User: The target is an ArsR/SmtB family metalloregulator from Gammaproteobacteria: MMPELESIDSNAPQVEKLLKLLAHRGRLMVLCNLMEGERSAGDLESVAKLSQSALSQHLAKLREEKIVATRRDAQRIYYRLADQRTRTILSCLTQTFANELGAQQPPVDQLSESPAAPHMSKYSA

The starting design is a 72-residue minibinder: SSDDEDDDDEDEELIEKGWKAFEKFIKKLSELRKRRGRRVTMEERFSLMEAFVEFLAVAFEVIIRRRRKARN

Computed backbone of the complex, before any changes:
């Protein structure tokens, strides 16, 4: 068997698990927001429109699976994307469906990501 | 196939699940494309992404099961 096929077989269960984790609207909203930068749980609550309980469950699962990581700054906990495969998949999804996903925005030649990262309303909400 | 009847039933269920997930995705996509103004809410965006990823997850599960059967 060729090495590429063996690599696919050994990684396929992990890819399936990742896809199942991503197949949830709430988790997708959280993860897409984290593509723009670190966020506290409070920030994610307001942008993802999830209850605190649901958000906590999603974040715990994503952390357990090492999709997100945390750091502590004083009494706050910040989340960030920690899995490059997840970042790549989400980037592909947003580009592939740009027209269908509300891409009234012109081609992203200024930054390549939405302007959510720099001091945007996500923090002021 | 008699020897694989449990596996065949599971494969058939997974394939049907995959078709349902694909139809769900295509239906959502078609509905969004028909709307005037083309404004899509954040909830609709992520619902569409969710449906597509659900389809991908099932498709991978089918591939994994068929490759596992082929190796055994």
């Amino acid at each position: 068997m060729m090495p590429e096929l063996e690599s696919i077989d050994s990684n396929a269960p992990q890819v399936e698990k990742l896809l199942k984790l991503l197949a949830h609207r709430g988790r997708l909203m959280v993860l897409c927001n984290l593509m723009e930068g670190e966020r506290s749980a409070g920030d994610l609550e307001s942008v993802a429109k999830l209850s605190q309980s649901a958000l906590s469950q999603h974040l715990a699962k994503l952390r357990e699976e090492k999709i997100v990581a945390t750091r502590r700054d004083a009494q706050r906990i910040y989340y960030r994307l920690a899995d490059q495969r997840t970042r790549t998949i989400l980037s592909c999804l947003t580009q592939t469906f740009a027209n269908e996903l509300g891409a009234q925005q012109p081609p992203v030649d200024q930054l390549s990501e939405s302007p959510a990262a720099p001091h945007m309303s996500k923090y002021s909400a | 196939s008699s020897d694989d009847e449990d596996d065949d039933d599971e494969d058939e269920e997974l394939i049907e699940k995959g078709w349902k997930a694909f139809e769900k995705f295509i239906k959502k996509l078609s509905e969004l494309r028909k709307r005037r103004g083309r404004r899509v809410t954040m909830e609709e965006r992520f619902s569409l992404m969710e449906a597509f990823v659900e389809f991908l997850a099932v498709a991978f599960e089918v591939i994994i099961r068929r490759r596992r059967k082929a190796r055994n």

Where do they meet?

Advisor: The binder's second helix lies along a largely hydrophobic stretch of the target, including Leu19, Leu28 and Leu93, with charged residues around it. Its first helix reaches the target's Phe97 and Glu100. Every structure and outcome here is computed, with no laboratory measurement behind it.

User: Each trial edits the baseline, the best binder so far. Assume the first changes phenylalanine 52 to isoleucine and leucine 56 to phenylalanine. Is binding predicted to drop?

Advisor: Yes, it is predicted to drop. In the second helix, Phe52 rests against the target's Leu93 and Phe97, while Leu56 grazes its Leu19. The variant cannot be placed reliably; lost aromatic packing or added bulk could be responsible.

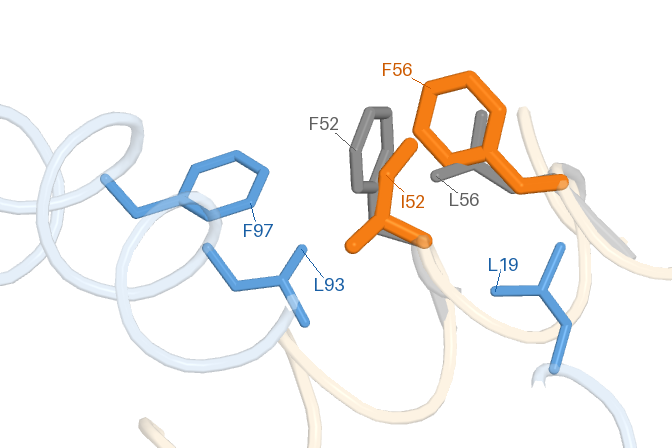
Phenylalanine 52 to isoleucine and leucine 56 to phenylalanine near target Leu19, Leu93 and Phe97, with old side chains gray, new ones orange and target residues blue. The close-ups each come from a single predicted structure, whose polar contacts are dashed; some don't hold up in repeat predictions, and the text doesn't count them.

User: Is the glutamate 54 to proline variant going to bind worse?

Advisor: Yes, worse in the prediction. Glu54 touches the target's Ala23, but with proline no dependable complex emerges. Proline lacks a backbone amide hydrogen and probably disrupts the helix.

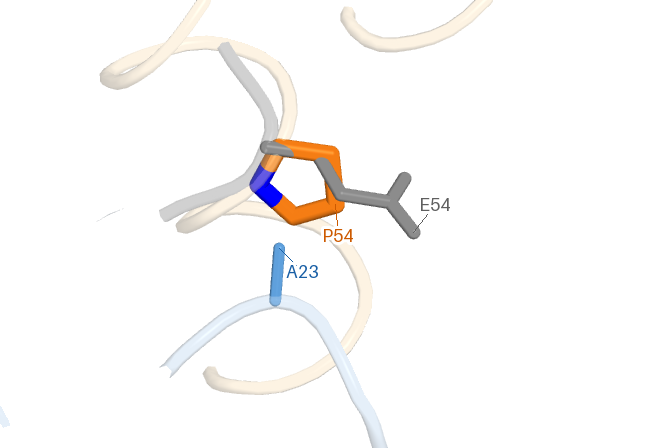
Glutamate 54 to proline beside target Ala23.

User: What is the net effect of glycine 18 to leucine with arginine 38 to serine?

Advisor: A predicted net gain, making this the baseline. Neither position keeps a target contact before or after, so the interface offers no explanation. Leucine may steady the first helix better than glycine, but the loop edit at 38 could also contribute.

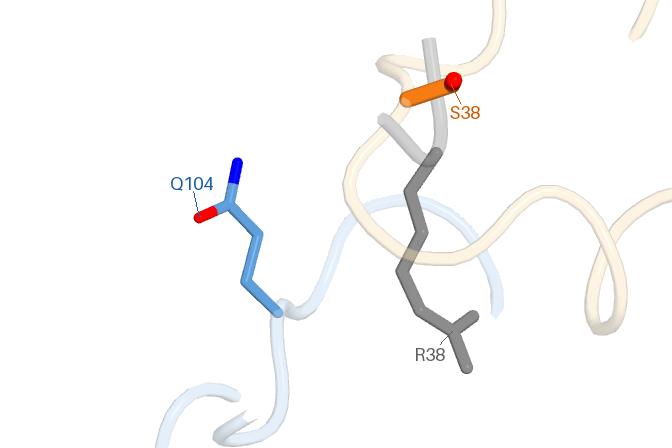
Arginine 38 to serine, with target Gln104.

User: Does methionine 49 to proline with phenylalanine 52 to serine strengthen or weaken the complex?

Advisor: It weakens the modelled complex greatly. Both original residues nestle against the target's Leu93 and Phe97, with Met49 also reaching its Thr94. The variant's placement is uncertain, plausibly because it both loses hydrophobic bulk and kinks the helix.

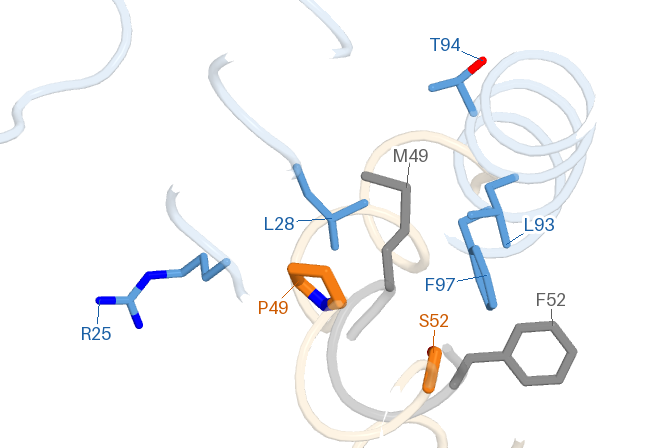
Methionine 49 to proline and phenylalanine 52 to serine, laid onto the earlier pose near target Leu93, Thr94 and Phe97.

User: Assess whether glutamate 50 to lysine with arginine 71 to leucine is likely to gain or lose affinity.

Advisor: It is expected to lose a great deal. Glu50 lies against the target's His24 and Arg25, hydrogen-bonding to the latter's backbone, and Arg71 forms a salt bridge with its Asp9. No reliable arrangement remains. Lysine cannot accept that hydrogen bond and leucine cannot pair with an acid, so either may matter.

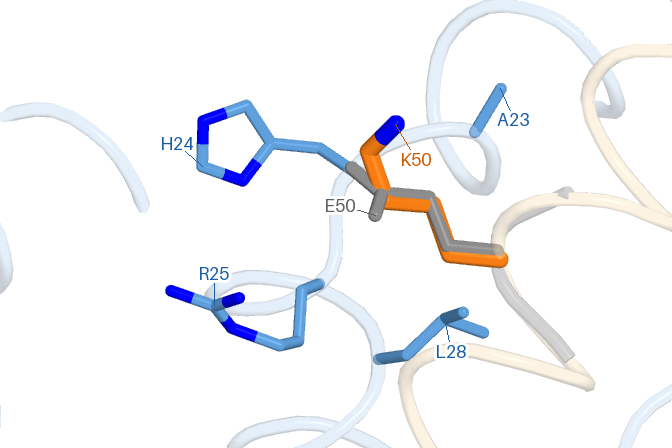
Glutamate 50 to lysine, laid onto the earlier pose near target His24 and Arg25.

User: Assume phenylalanine 25 to histidine and arginine 71 to methionine. Is binding predicted to drop?

Advisor: Yes, it is predicted to drop steeply. The binder's Phe25 meets the target's Phe97, and Arg71 pairs with its Asp9, but the variant has no trustworthy placement. A more polar ring and the missing charge are both suspects.

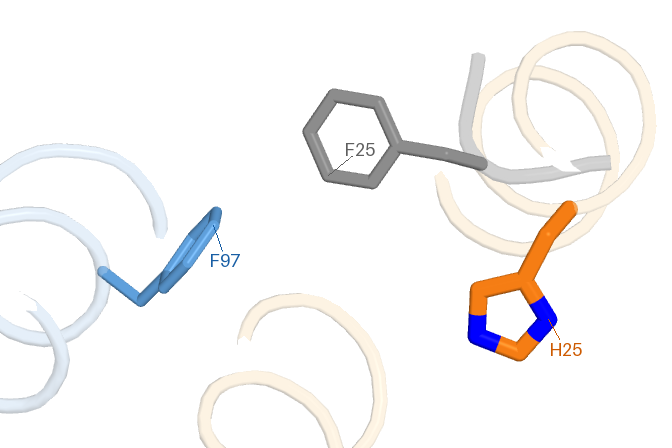
Phenylalanine 25 to histidine, laid onto the earlier pose beside target Phe97.

User: Is the variant with glutamate 54 to glutamine and alanine 57 to leucine going to bind worse?

Advisor: No, better by prediction, and both edits carry forward. Position 54 brushes the target's Ala23 either way. Leu57 keeps alanine's contacts with the target's Leu19 and Lys20 and adds Glu16. Fuller packing may outweigh the lost salt bridge from binder Glu61 to target Lys20, though neither edit is isolated.

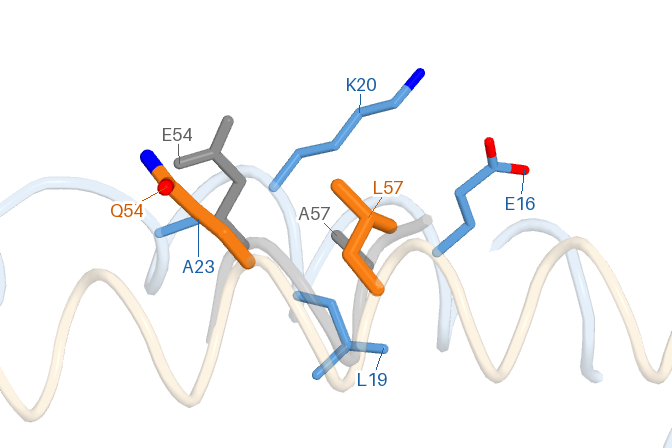
Alanine 57 to leucine and glutamate 54 to glutamine near target Glu16, Leu19, Lys20 and Ala23.

User: What is the net effect of glutamate 43 to aspartate?

Advisor: Essentially none is predicted, so the baseline stays. Early in the second helix, Glu43 skims the target's Arg25 and Lys49. Aspartate forms a salt bridge with that Arg25, but to no evident benefit.

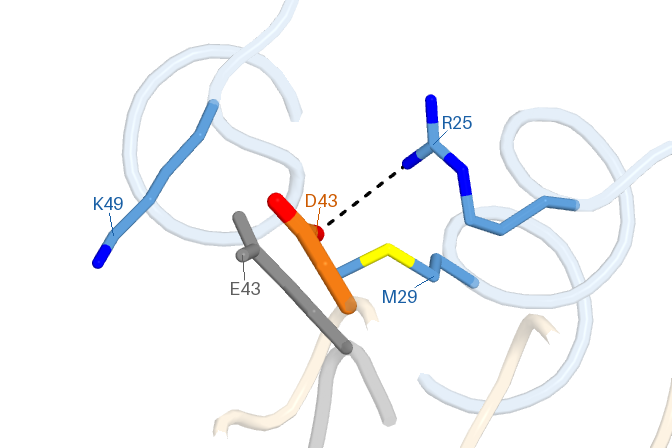
Glutamate 43 to aspartate near target Arg25 and Lys49.

User: Does leucine 29 to arginine with glutamate 43 to aspartate strengthen or weaken the complex?

Advisor: Neither, as modelled, and the baseline holds. Asp43 again pairs with the target's Arg25, while position 29, in the first helix, gives up its contact with the target's Glu100.

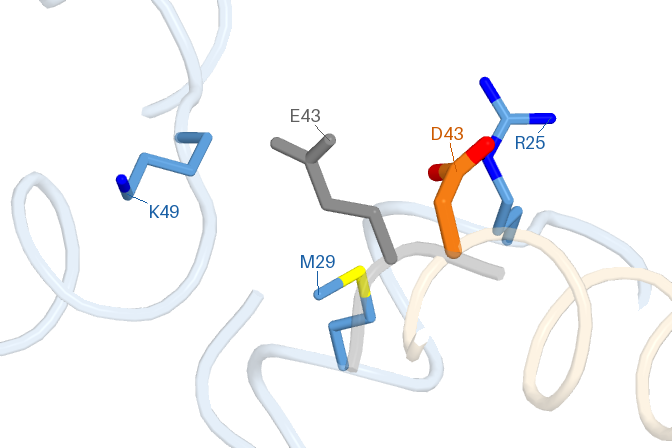
Glutamate 43 to aspartate beside target Arg25, Met29 and Lys49.

User: Assess leucine 29 to arginine alone.

Advisor: It is predicted to gain affinity and becomes the baseline. Arg29 only grazes the target's Glu100, where leucine sat snugly, and binder Met49 gains contact with target Thr94. Positive charge near an acid may help, though no salt bridge appears. Asp43 seemingly cancels this benefit when the two are combined.

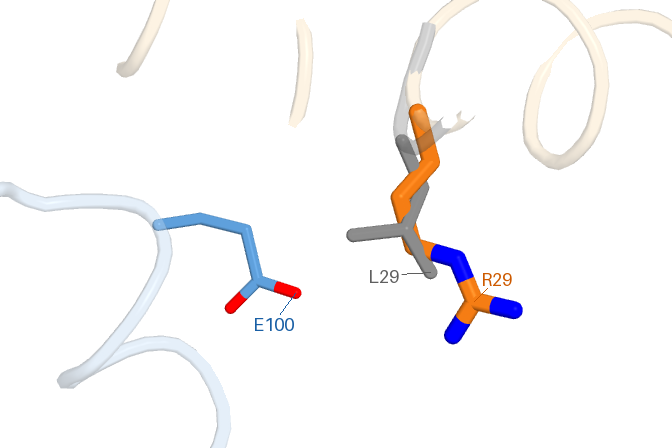
Leucine 29 to arginine near target Glu100.

User: Assume phenylalanine 22 to lysine and phenylalanine 60 to tryptophan. Is binding predicted to drop?

Advisor: No, it is predicted to rise, and both edits are kept. Position 22 stays clear of the target. Trp60 retains contacts with the target's Ala12, Val15, Glu16 and Leu19, reaches its Ile8, and hydrogen-bonds to its Ala12 backbone. The larger ring and its NH donor offer a plausible explanation, though Lys22 may contribute.

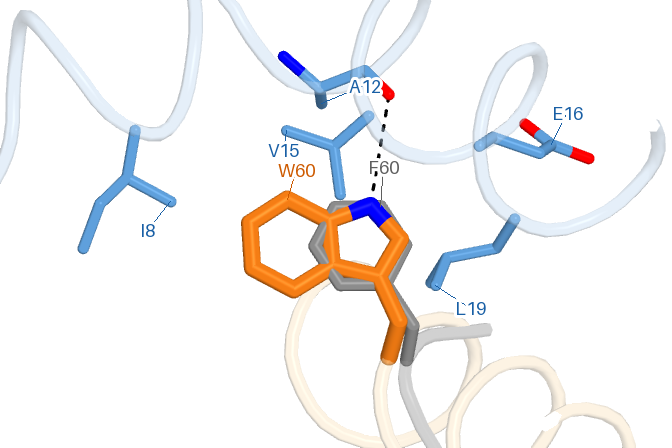
Phenylalanine 60 to tryptophan among target Ile8, Ala12, Val15, Glu16 and Leu19.

User: Is the variant with glutamate 50 to proline and glutamine 54 to methionine going to bind worse?

Advisor: Yes, far worse in the prediction, with no credible docking. Gln54 only brushes the target's Ala23, so suspicion falls more on proline, which removes Glu50's hydrogen bond to the target's Arg25 backbone and probably distorts the helix.

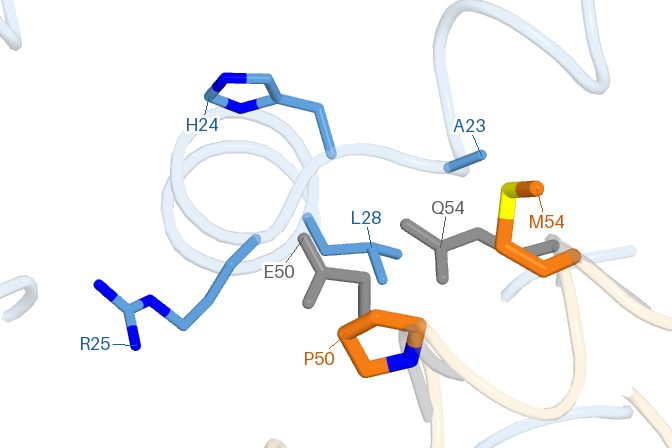
Glutamate 50 to proline and glutamine 54 to methionine near target Ala23, His24 and Arg25.

User: What is the net effect of phenylalanine 46 to isoleucine with arginine 67 to asparagine?

Advisor: A large predicted loss. Ile46 still meets the target's Leu28, Met29 and Cys32, but trades its Tyr123 for Arg25. Asn67 loses arginine's salt bridge to the target's Asp9 and hydrogen bond to its Leu5 backbone. Both replacements may be too short.

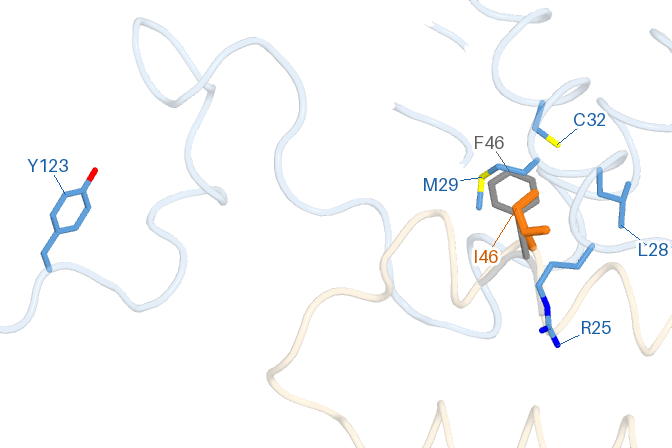
Phenylalanine 46 to isoleucine among target Arg25, Leu28, Met29, Cys32 and Tyr123.

User: Does phenylalanine 25 to isoleucine with glutamate 43 to aspartate strengthen or weaken the complex?

Advisor: It weakens the predicted complex. Binder positions 25 and 49 both lose the target's Phe97. Glu43 by now touches the target's Arg25, Met29 and Lys49, whereas aspartate holds only Arg25. Either retreat could matter.

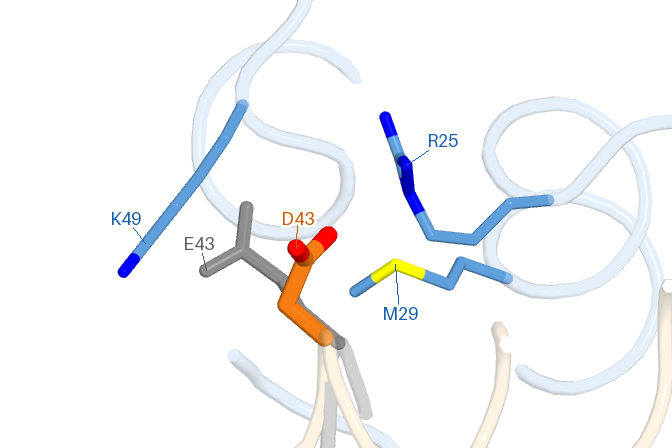
Glutamate 43 to aspartate, with target Arg25, Met29 and Lys49.

User: Assess whether arginine 45 to methionine is likely to gain or lose affinity.

Advisor: It is expected to lose affinity. Arg45, in the second helix, leans on the target's Leu101, which methionine scarcely reaches. Arginine's length or charge seems useful here.

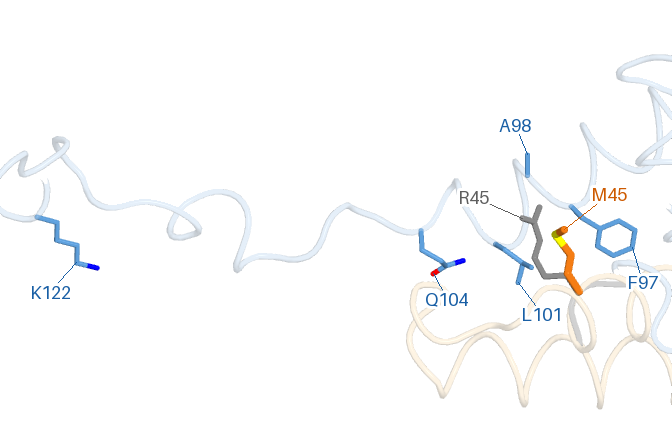
Arginine 45 to methionine near target Phe97 and Leu101.

User: Assume leucine 32 to lysine and arginine 45 to phenylalanine. Is binding predicted to drop?

Advisor: Yes, it is predicted to drop sharply. Phe45 moves from the target's Leu101 to its Phe97, and position 32, previously out of contact, meets that Leu101. Binder Glu43 loses target Met29 and Lys49, so the new contacts may come at the expense of the wider fit.

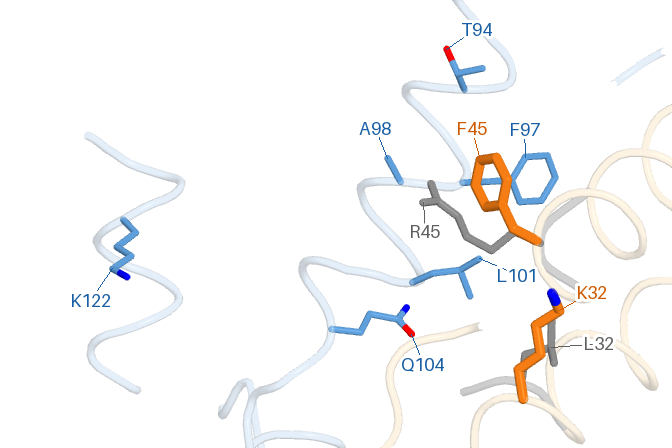
Arginine 45 to phenylalanine and leucine 32 to lysine near target Phe97 and Leu101.

User: Is the variant with arginine 33 to glycine and arginine 45 to leucine going to bind worse?

Advisor: Yes, it is modelled as worse. Gly33 forfeits the salt bridge to the target's Glu100 and may loosen the first helix. Leu45 touches the target's Phe97 as well as its Leu101, but this apparently does not compensate.

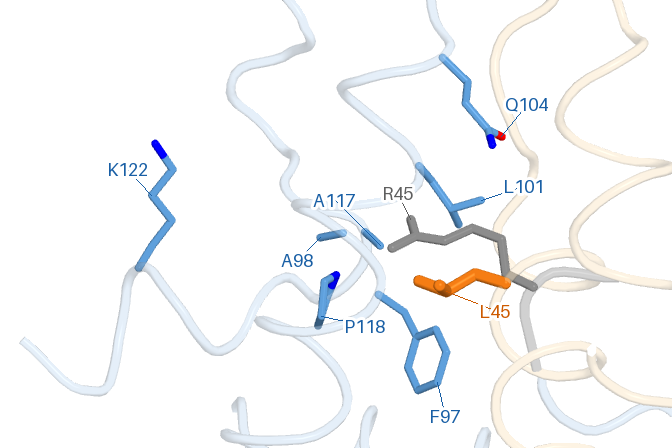
Arginine 45 to leucine near target Phe97 and Leu101.

User: What is the net effect of leucine 32 to threonine with glutamate 43 to aspartate?

Advisor: A predicted net loss. Thr32 gains contact with the target's Leu101, while Asp43 pairs with its Arg25 but loses its Met29 and Lys49. The shorter acid or threonine's poorer helix propensity could be the cause.

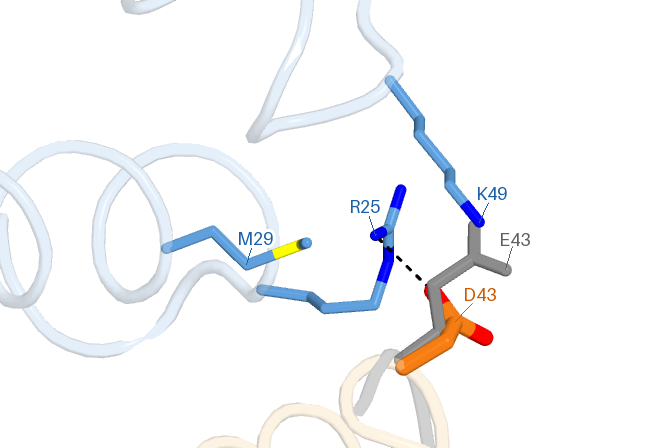
Glutamate 43 to aspartate alongside target Arg25, Met29 and Lys49.

User: Does glycine 37 to valine with phenylalanine 46 to serine strengthen or weaken the complex?

Advisor: It greatly weakens the modelled complex. Ser46 keeps only the target's Met29, abandoning its Leu28, Cys32 and Tyr123, which probably leaves a hydrophobic patch uncovered. Position 37 contacts the target in neither form, though valine could strain its loop.

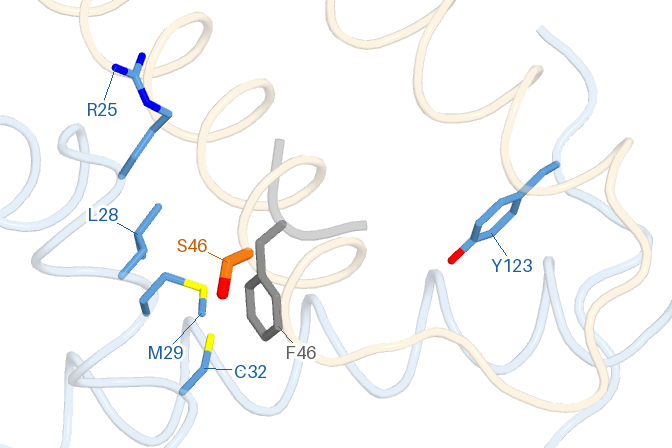
Phenylalanine 46 to serine near target Leu28, Met29, Cys32 and Tyr123.

User: Which design is best overall, and what does this target want?

Advisor: The best carries Leu18, Lys22, Arg29, Ser38, Gln54, Leu57 and Trp60, and is predicted to bind far better than the start: SSDDEDDDDEDEELIEKLWKAKEKFIKKRSELRKRRGSRVTMEERFSLMEAFVQFLLVAWEVIIRRRRKARN

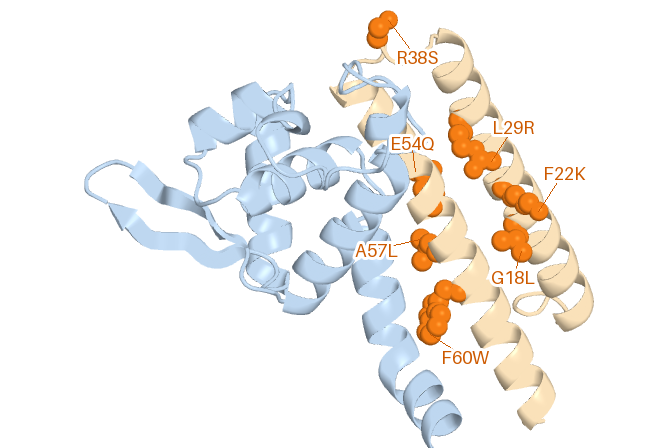
The final complex, with the target pale blue, the binder pale orange and side chains that differ from the start as orange spheres.

The predictions favor an unbroken second helix with substantial hydrophobic side chains. Binder Phe46 covers the target's Leu28, Met29 and Cys32; Met49 and Phe52 meet its Leu93 and Phe97, with Phe25 joining at Phe97; and Val53, Leu57 and Trp60 follow its surface around Leu19.

Around that core, they favor long charged residues: binder Glu43 and Glu50 by target Arg25, Arg29 and Arg33 by target Glu100, Arg45 by target Leu101, and Arg67 and Arg71 by target Asp9. Many of these preferences rest on paired edits and remain tentative.

They disfavor proline in the second helix, smaller or more polar replacements for the interface aromatics, and hydrophobic replacements for Arg45. An extra salt bridge or contact does not by itself promise a predicted gain.